Substitutions in an antibody Fv modelled against the sulfur carrier protein ThiS

A phenylalanine, the only one in the target sequence, is the most distinctive residue of this site on the sulfur carrier protein ThiS from Vampirovibrio. All structures and changes in binding described here come from computation, not experiment.

Target: MMQLLVNGEPHQVPEATSVQDLLNQLGYEPKAIAVAVDGDFVPKHQYATLALRPAQSVEVLSPMQGG

Starting Fv: VH: QVQLVQSGAEVKKPGSSVKVSCKASGGDIYLAIASWVRQAPGQGLEWMGWILSVIGMTNYAQKFQGRVIITADESSNTAYMELNSLKSEDTAVYYCAKGRILGVRPGTNLLTQVIDIWGQGTMVTVSS VL: DIVLTQTPLSLPVSLGDQASISCRSSQSLVGSNGFLSLHWYLQKPGQSPKLLIYKISNRYSGVPDRFSGSGSGTDFTLKISRVEAEDLGVYFCSQDSDSQTPTFGAGTKLELK

This is the structural model for those sequences.
Amino acid sequence: MMQLLVNGEPHQVPEATSVQDLLNQLGYEPKAIAVAVDGDFVPKHQYATLALRPAQSVEVLSPMQGG
Amino acid sequence: QVQLVQSGAEVKKPGSSVKVSCKASGGDIYLAIASWVRQAPGQGLEWMGWILSVIGMTNYAQKFQGRVIITADESSNTAYMELNSLKSEDTAVYYCAKGRILGVRPGTNLLTQVIDIWGQGTMVTVSS
Amino acid sequence: DIVLTQTPLSLPVSLGDQASISCRSSQSLVGSNGFLSLHWYLQKPGQSPKLLIYKISNRYSGVPDRFSGSGSGTDFTLKISRVEAEDLGVYFCSQDSDSQTPTFGAGTKLELK
Repeated sequence: MMQLLVNGEPHQVPEATSVQDLLNQLGYEPKAIAVAVDGDFVPKHQYATLALRPAQSVEVLSPMQGG
Repeated sequence: QVQLVQSGAEVKKPGSSVKVSCKASGGDIYLAIASWVRQAPGQGLEWMGWILSVIGMTNYAQKFQGRVIITADESSNTAYMELNSLKSEDTAVYYCAKGRILGVRPGTNLLTQVIDIWGQGTMVTVSS
Repeated sequence: DIVLTQTPLSLPVSLGDQASISCRSSQSLVGSNGFLSLHWYLQKPGQSPKLLIYKISNRYSGVPDRFSGSGSGTDFTLKISRVEAEDLGVYFCSQDSDSQTPTFGAGTKLELK
């Protein structure tokens, strides 16, 4: 298990959790979101393959408010 | 790493429009906050607006609301700023810029950022 | 809009001097919904601005440790411990808030003599 910050809150996840795995665990719907890791947006095609590391900051922007 | 290259200088008459392009390399402008900032000769910096294309958000300074249109084209990796109804006081260097996310307010899509990469600037001269 | 007031507007120095530049905001950035981010940029002659310091005190990648930022509330300071020729230019403070329009200070020109 490792700890991430997600929108400023601690979350515990398995080691080598991908961006997509995190979104699934948190219940985010797959369309029209944007994810930044340590301040940089991640291309959607990398969500399934980009493994997160301990203590990284993940910011999830949801368009539910904008669209 | 990321580089922003802007279109060339323009000379315009009052009442016309200008559209400045900003091509990104080494990164995807569609996934970036693309900001536009201008600088009149001998003066300071003035924020005009930004676009975050991946979620369809734009934000314009009130001063430019109704005159500025900021867009981006994913296929060409290029952002654009169009300024309409030009006046002589619009004479300035126009910069495109890329931001990094600093935080999202919990439970919202409100964000803060910092501009970390700037284009080389585009001089727009408005004269009759 | 938040007004950022920089002092001095011009700062003559000799190489090797310590330099200090002040930025004062027209309001505290602590609000009911607000997040303050205060940043510093350097614009060298004929160039676009470049990021130096973000979030008051964090040096951007590649920025020498002779640059430091500090402050809180409405008062913020950029210091250069030993000015080098490459440090000459105009320094801008900037604020970014998730609820208000980003703004810049008018700039401080760091120049020889």

Numbering is sequential along each chain. At the start, heavy-chain Leu52 and Ile101 lie against that phenylalanine, target Phe41, while heavy-chain Arg100 and Val104 make polar contacts nearby. Each variant is built on and compared with the current lead, initially the starting Fv, and is carried forward only where stated.

Variant 1. With leucine in place of heavy-chain Val54 (CDR-H2) and proline in place of Gly103 (CDR-H3), predicted affinity is lower. The original residues only graze the target, at Ile33, Ala34 and Lys44 and at Glu59 respectively. The variant has no reliable pose; proline may distort the loop, but the two effects cannot be separated.

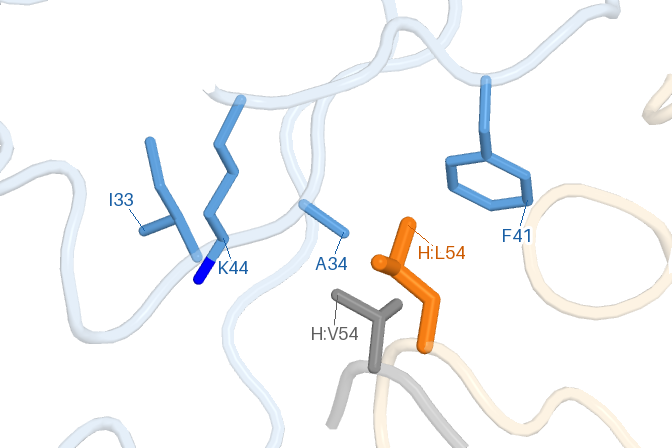
Leucine in place of heavy-chain Val54, with target Ile33, Ala34, Phe41 and Lys44; in close-ups the old side chain is gray, the new one orange and the target blue. Here and below, any dashes link polar atoms that lie close in one sampled model; the text follows the consensus of the predictions, so the two can differ.

Variant 2. Serine in place of heavy-chain Arg100 and threonine in place of Ile101, both in CDR-H3, weaken the modelled interaction. Serine loses arginine's salt bridge to target Asp40 and its hydrogen bond to the Asp38 backbone. Threonine keeps the backbone hydrogen bond with target Gly39 and contact with Phe41, but loses Ala36 and Glu59. Either loss could matter.

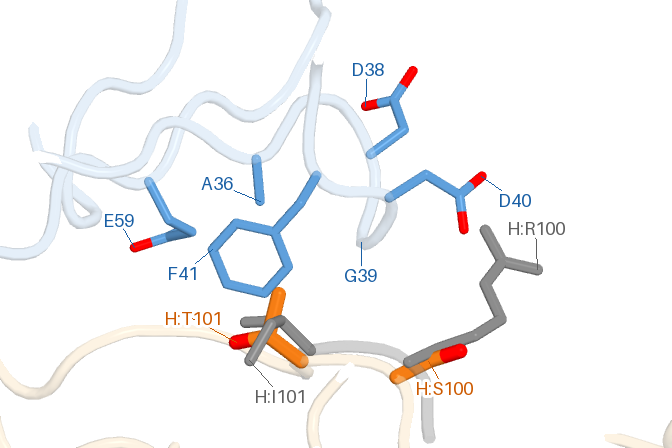
Serine in place of heavy-chain Arg100 and threonine in place of Ile101, with target Ala36, Asp38, Gly39, Asp40, Phe41 and Glu59.

Variant 3. Valine in place of heavy-chain Leu31 (CDR-H1), with tyrosine in place of Leu52 (CDR-H2), is expected to hurt. Valine retains target Pro43 and adds Phe41, whereas tyrosine gives up leucine's contact with Phe41 and finds no lasting partner. The larger ring may fit poorly there.

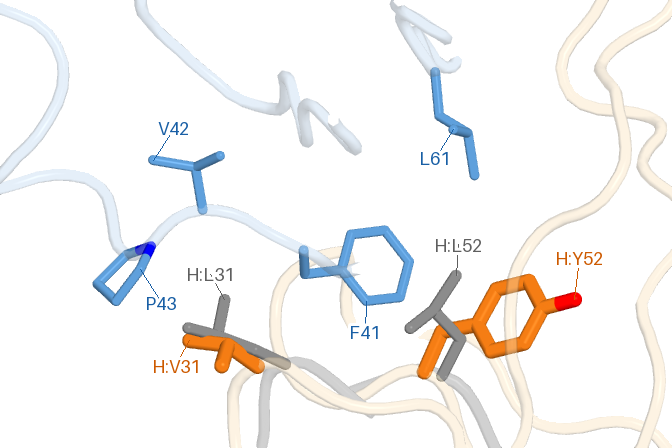
Valine in place of heavy-chain Leu31 and tyrosine in place of Leu52, with target Phe41, Val42, Pro43 and Leu61.

Variant 4. For serine in place of heavy-chain Ile101 and asparagine in place of Gly103, the predicted effect is negative. No dependable pose emerges. Isoleucine covers target Ala36, Gly39, Phe41 and Glu59, which a small polar serine probably cannot do, although asparagine may also contribute.

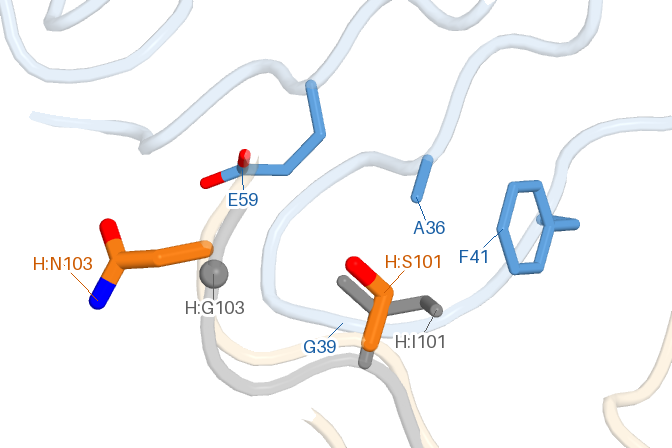
Serine in place of heavy-chain Ile101 and asparagine in place of Gly103, with target Ala36, Gly39, Phe41 and Glu59.

Variant 5. Isoleucine in place of heavy-chain Leu31 leaves predicted affinity about the same. It keeps target Pro43 and adds Phe41, while heavy-chain Ile55 reaches target Ala34. These extra contacts bring no evident benefit.

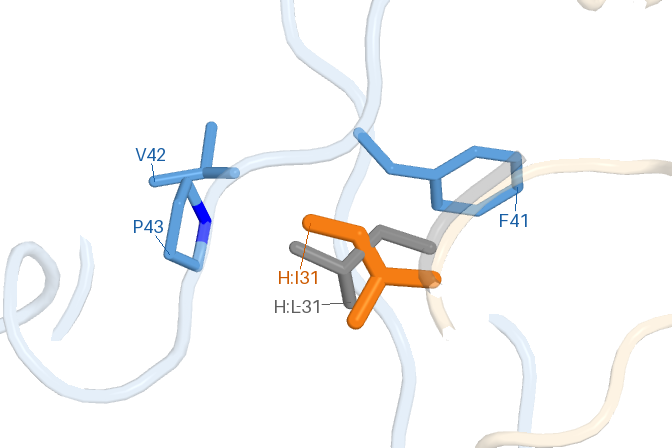
Isoleucine in place of heavy-chain Leu31, with target Phe41, Val42 and Pro43.

Variant 6. With glycine in place of heavy-chain Ala32 (CDR-H1) and glutamine in place of Ile101, the modelled interaction gets much weaker. The complex cannot be placed with confidence. Glycine removes a methyl group that brushes target Phe41, and glutamine brings a polar amide to the residue covering that same ring.

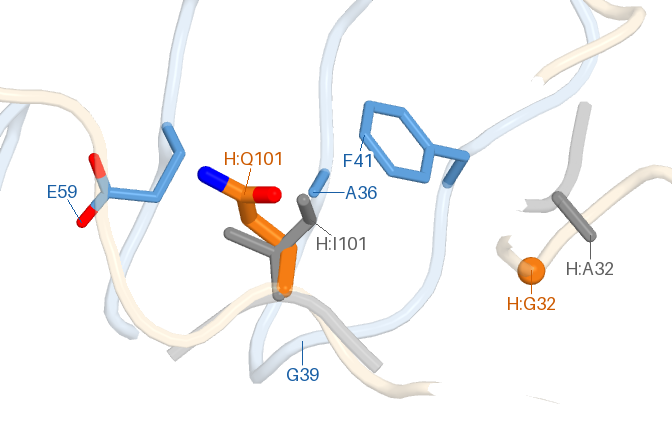
Glycine in place of heavy-chain Ala32 and glutamine in place of Ile101, with target Ala36, Gly39, Phe41 and Glu59.

Variant 7. Histidine in place of heavy-chain Arg100 and proline in place of Val104 (CDR-H3) give a design that is inferior by the score. Its pose is uncertain. Histidine, shorter and mostly neutral, is a poor salt-bridge partner for target Asp40. Valine lies against target Glu59 and Leu61 and hydrogen-bonds to Glu59 through its backbone, where proline has no NH to donate. Both explanations are plausible.

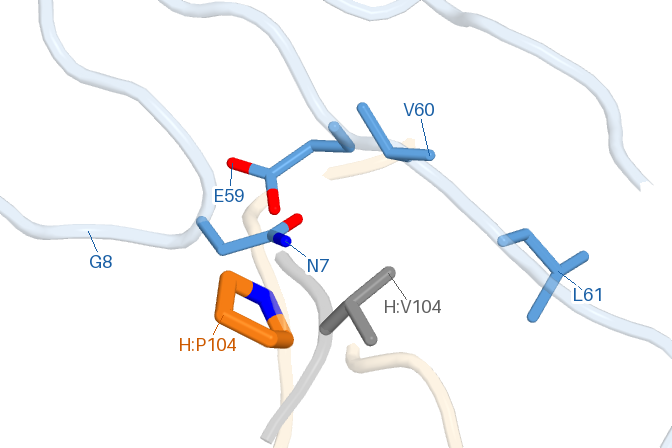
Proline in place of heavy-chain Val104, with target Asn7, Gly8, Glu59, Val60 and Leu61.

Variant 8. Valine in place of heavy-chain Leu31, now alone, has a neutral predicted effect. Contact with target Pro43 persists, and heavy-chain Ile55 and Met57 gain nonpolar contacts. This implicates the tyrosine in the decline of variant 3.

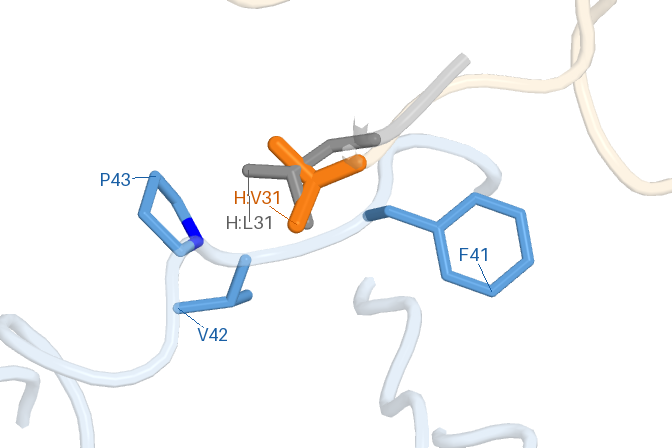
Valine in place of heavy-chain Leu31, with target Phe41, Val42 and Pro43.

Variant 9. Tryptophan in place of heavy-chain Leu31 and proline in place of Asn109 (CDR-H3) are together expected neither to help nor to hurt. Tryptophan extends from target Pro43 to Lys44, and proline meets target Pro63, whereas asparagine only skims nearby residues. Position 31 appears tolerant of size.

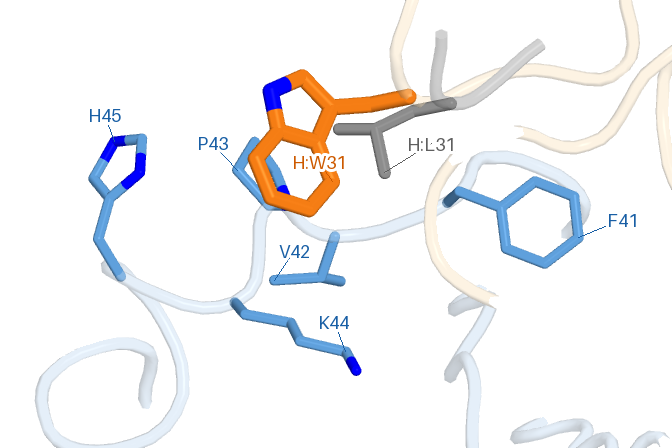
Tryptophan in place of heavy-chain Leu31, with target Phe41, Val42, Pro43, Lys44 and His45.

Variant 10. Glutamine in place of heavy-chain Ile101, by itself, lowers predicted affinity. Again no trustworthy pose is found, suggesting that the patch around target Ala36 and Phe41 needs a nonpolar partner. The steeper fall in variant 6 hints at an added cost from its glycine.

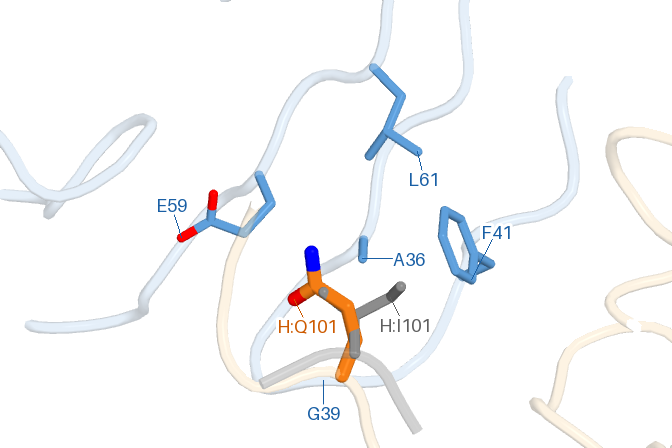
Glutamine in place of heavy-chain Ile101, with target Ala36, Gly39, Phe41, Glu59 and Leu61.

Variant 11. With valine in place of heavy-chain Ile29 (CDR-H1) and aspartate in place of light-chain Phe35 (CDR-L1), the modelled interaction is essentially unchanged. Neither position holds a consistent target contact before or after. Heavy-chain Tyr30 takes over target Pro43 from Leu31 and adds Val42, while heavy-chain Ala32 settles against target Phe41.

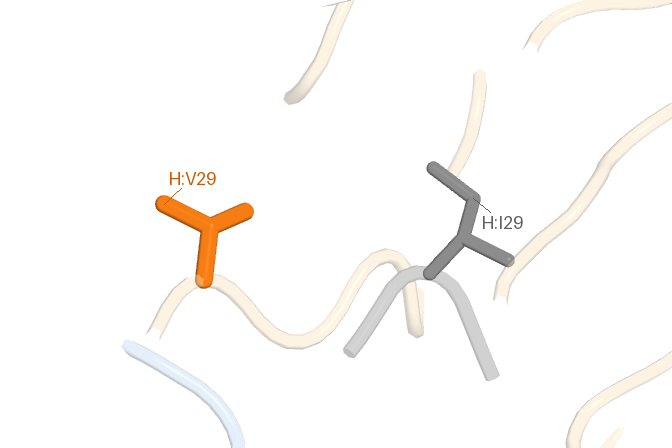
Valine in place of heavy-chain Ile29, with the old binder laid onto the new pose and no target residue close enough to draw.

Variant 12. Glutamate in place of heavy-chain Leu111 (CDR-H3) has a negative predicted effect. The pose becomes unreliable, although leucine makes only slight contact with target Leu61. A charge may be unwelcome beside this nonpolar surface, or the leucine may support the loop.

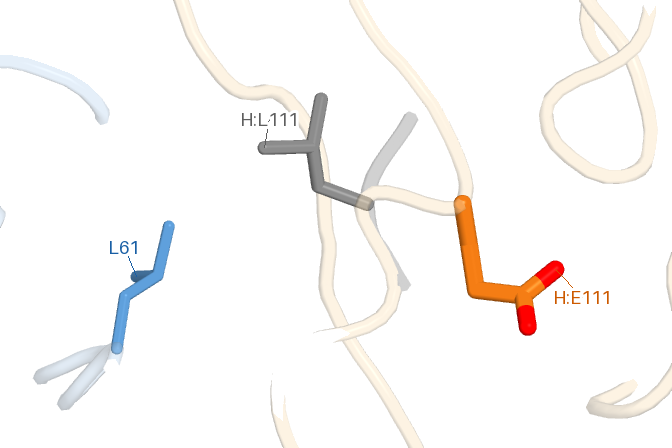
Glutamate in place of heavy-chain Leu111, with target Leu61.

Variant 13. Lysine in place of heavy-chain Gly103 is level with the current lead by the score. Like glycine it grazes target Glu59, and it also brushes Asn7 and Gly8, but no salt bridge forms. There is evidently room for a side chain here.

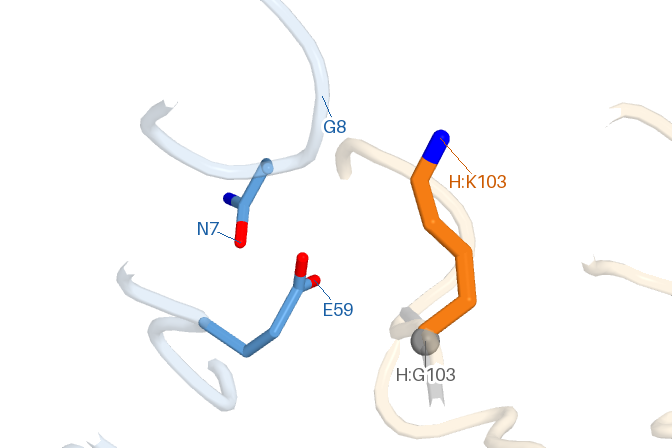
Lysine in place of heavy-chain Gly103, with target Asn7, Gly8 and Glu59.

Variant 14. With leucine in place of heavy-chain Ile55 (CDR-H2) and valine in place of Ile101, predicted affinity is higher. Valine preserves all of isoleucine's contacts, including the backbone bond with target Gly39. Position 55 spreads from target Leu61 alone to Ala32, Ile33, Ala34 and Pro63 as well, and heavy-chain Asn109 also reaches Pro63. Broader nonpolar coverage may explain the gain, though neither substitution is tested alone. This variant becomes the current lead.

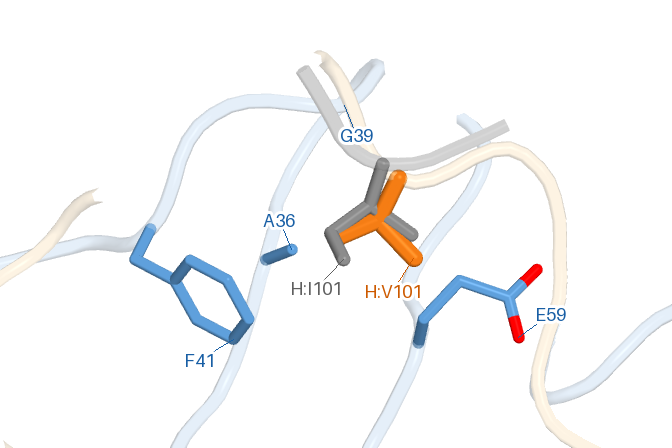
Valine in place of heavy-chain Ile101, with target Ala36, Gly39, Phe41 and Glu59.

Variant 15. Leucine in place of heavy-chain Gly103 makes the modelled interaction stronger. It rests against target Asn7, where glycine offers no side chain, although heavy-chain Asn109 loses target Pro63. Since lysine there was neutral in the earlier background, a branched nonpolar group may fit this edge better. The substitution is carried forward.

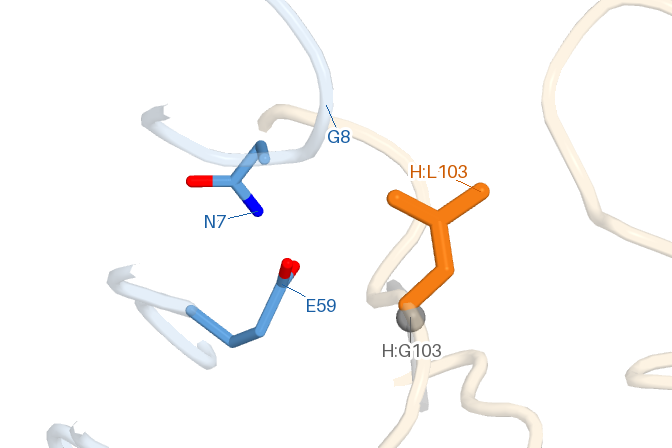
Leucine in place of heavy-chain Gly103, with target Asn7, Gly8 and Glu59.

Variant 16. Serine in place of heavy-chain Thr108 (CDR-H3) makes little predicted difference. Both residues form a backbone-to-backbone hydrogen bond with target Ser62, so the methyl group seems dispensable. Heavy-chain Asn109 and Leu111 gain contact with target Pro63 and Leu61 respectively, without evident benefit.

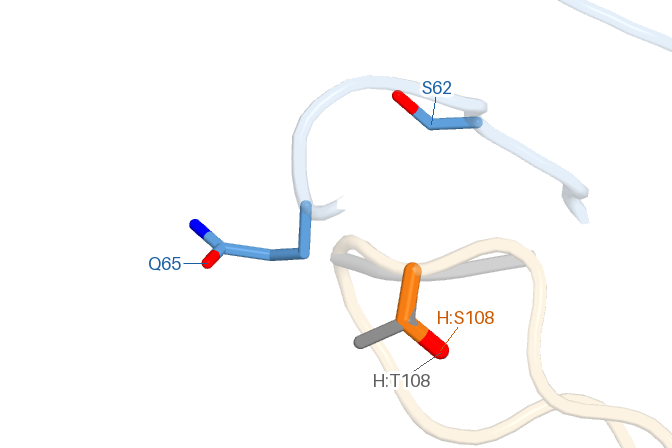
Serine in place of heavy-chain Thr108, with target Ser62 and Gln65.

Variant 17. Lysine in place of heavy-chain Arg100 and arginine in place of Gly107 (CDR-H3) are together expected to help. In the current lead, Arg100 bonds to the target Asp38 backbone but no longer pairs with Asp40. Lysine trades that bond for the Asp40 salt bridge, still touching Gly39, and heavy-chain Asn109 regains target Pro63. Arg107 has no persistent contact, though its charge could suit this acidic target, so credit cannot be assigned. Both substitutions are kept.

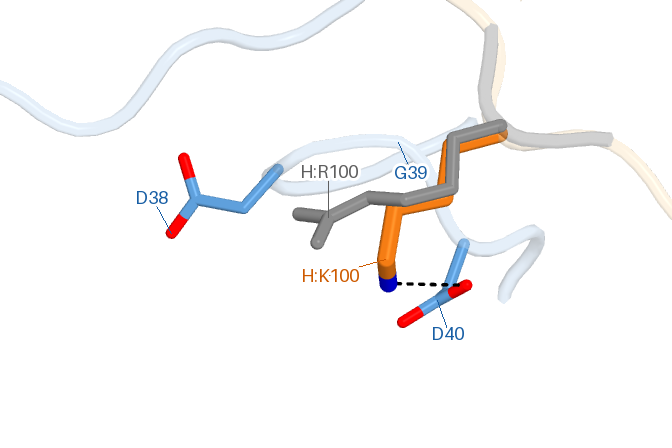
Lysine in place of heavy-chain Arg100, with target Asp38, Gly39 and Asp40.

Variant 18. With glycine in place of heavy-chain Leu102 (CDR-H3) and aspartate in place of Asn109, predicted affinity is much lower. Position 102 loses its slight contact with target Glu59, and position 109 leaves Pro63. The pose shifts: despite some new contacts, heavy-chain Ile33 loses target Phe41, and heavy-chain Leu55 loses target Ala32 and Ile33. A looser loop or the added negative charge could be responsible.

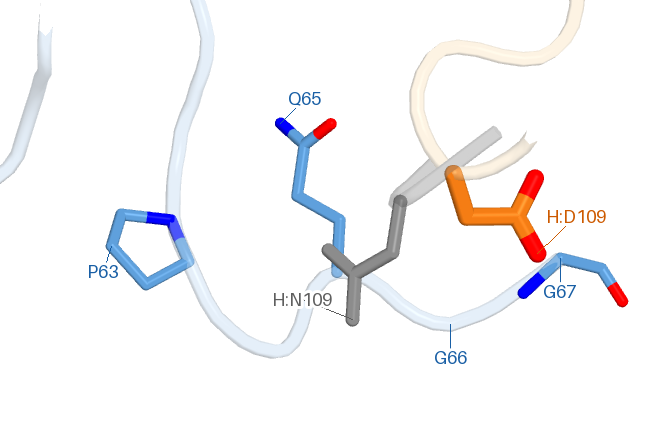
Aspartate in place of heavy-chain Asn109, with target Pro63, Gln65, Gly66 and Gly67.

The best design overall is variant 17, carrying heavy-chain Leu55, Lys100, Val101, Leu103 and Arg107. Its predicted affinity is far higher than that of the starting Fv, and its interface is confidently modelled.

Final Fv: VH: QVQLVQSGAEVKKPGSSVKVSCKASGGDIYLAIASWVRQAPGQGLEWMGWILSVLGMTNYAQKFQGRVIITADESSNTAYMELNSLKSEDTAVYYCAKGKVLLVRPRTNLLTQVIDIWGQGTMVTVSS VL: DIVLTQTPLSLPVSLGDQASISCRSSQSLVGSNGFLSLHWYLQKPGQSPKLLIYKISNRYSGVPDRFSGSGSGTDFTLKISRVEAEDLGVYFCSQDSDSQTPTFGAGTKLELK

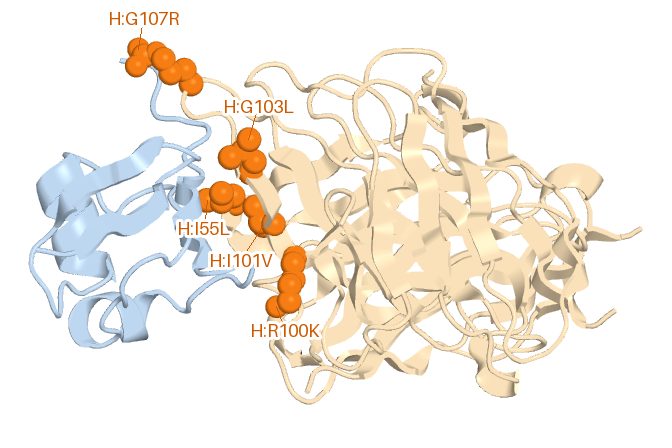
The whole final complex, with the target pale blue, the binder pale orange and side chains that differ from the start as orange spheres.

The predictions favor an aliphatic surface supplied by the heavy chain. Target Phe41 is surrounded by heavy-chain Leu31, Ile33, Leu52 and Val101; position 31 is permissive, whereas position 101 does best with valine or isoleucine. Heavy-chain Leu55 covers target Ala32 to Ala34, Leu61 and Pro63, with heavy-chain Met57 and Val104 also on Leu61, and leucine at heavy-chain position 103 suits target Asn7.

The favored polar contacts are salt bridges from heavy-chain Lys98 and Lys100 to target Asp40, and hydrogen bonds from the backbone of heavy-chain Val101 to target Gly39 and of Val104 to target Asn7 and Glu59. In the heavy chain, the predictions argue against polar residues at 101, glutamate at 111 and probably tyrosine at 52. Loss of the positive charge at 100, proline at 103 or 104, glycine at 32 or 102, and aspartate at 109 also warrant caution, though each appears only in paired substitutions.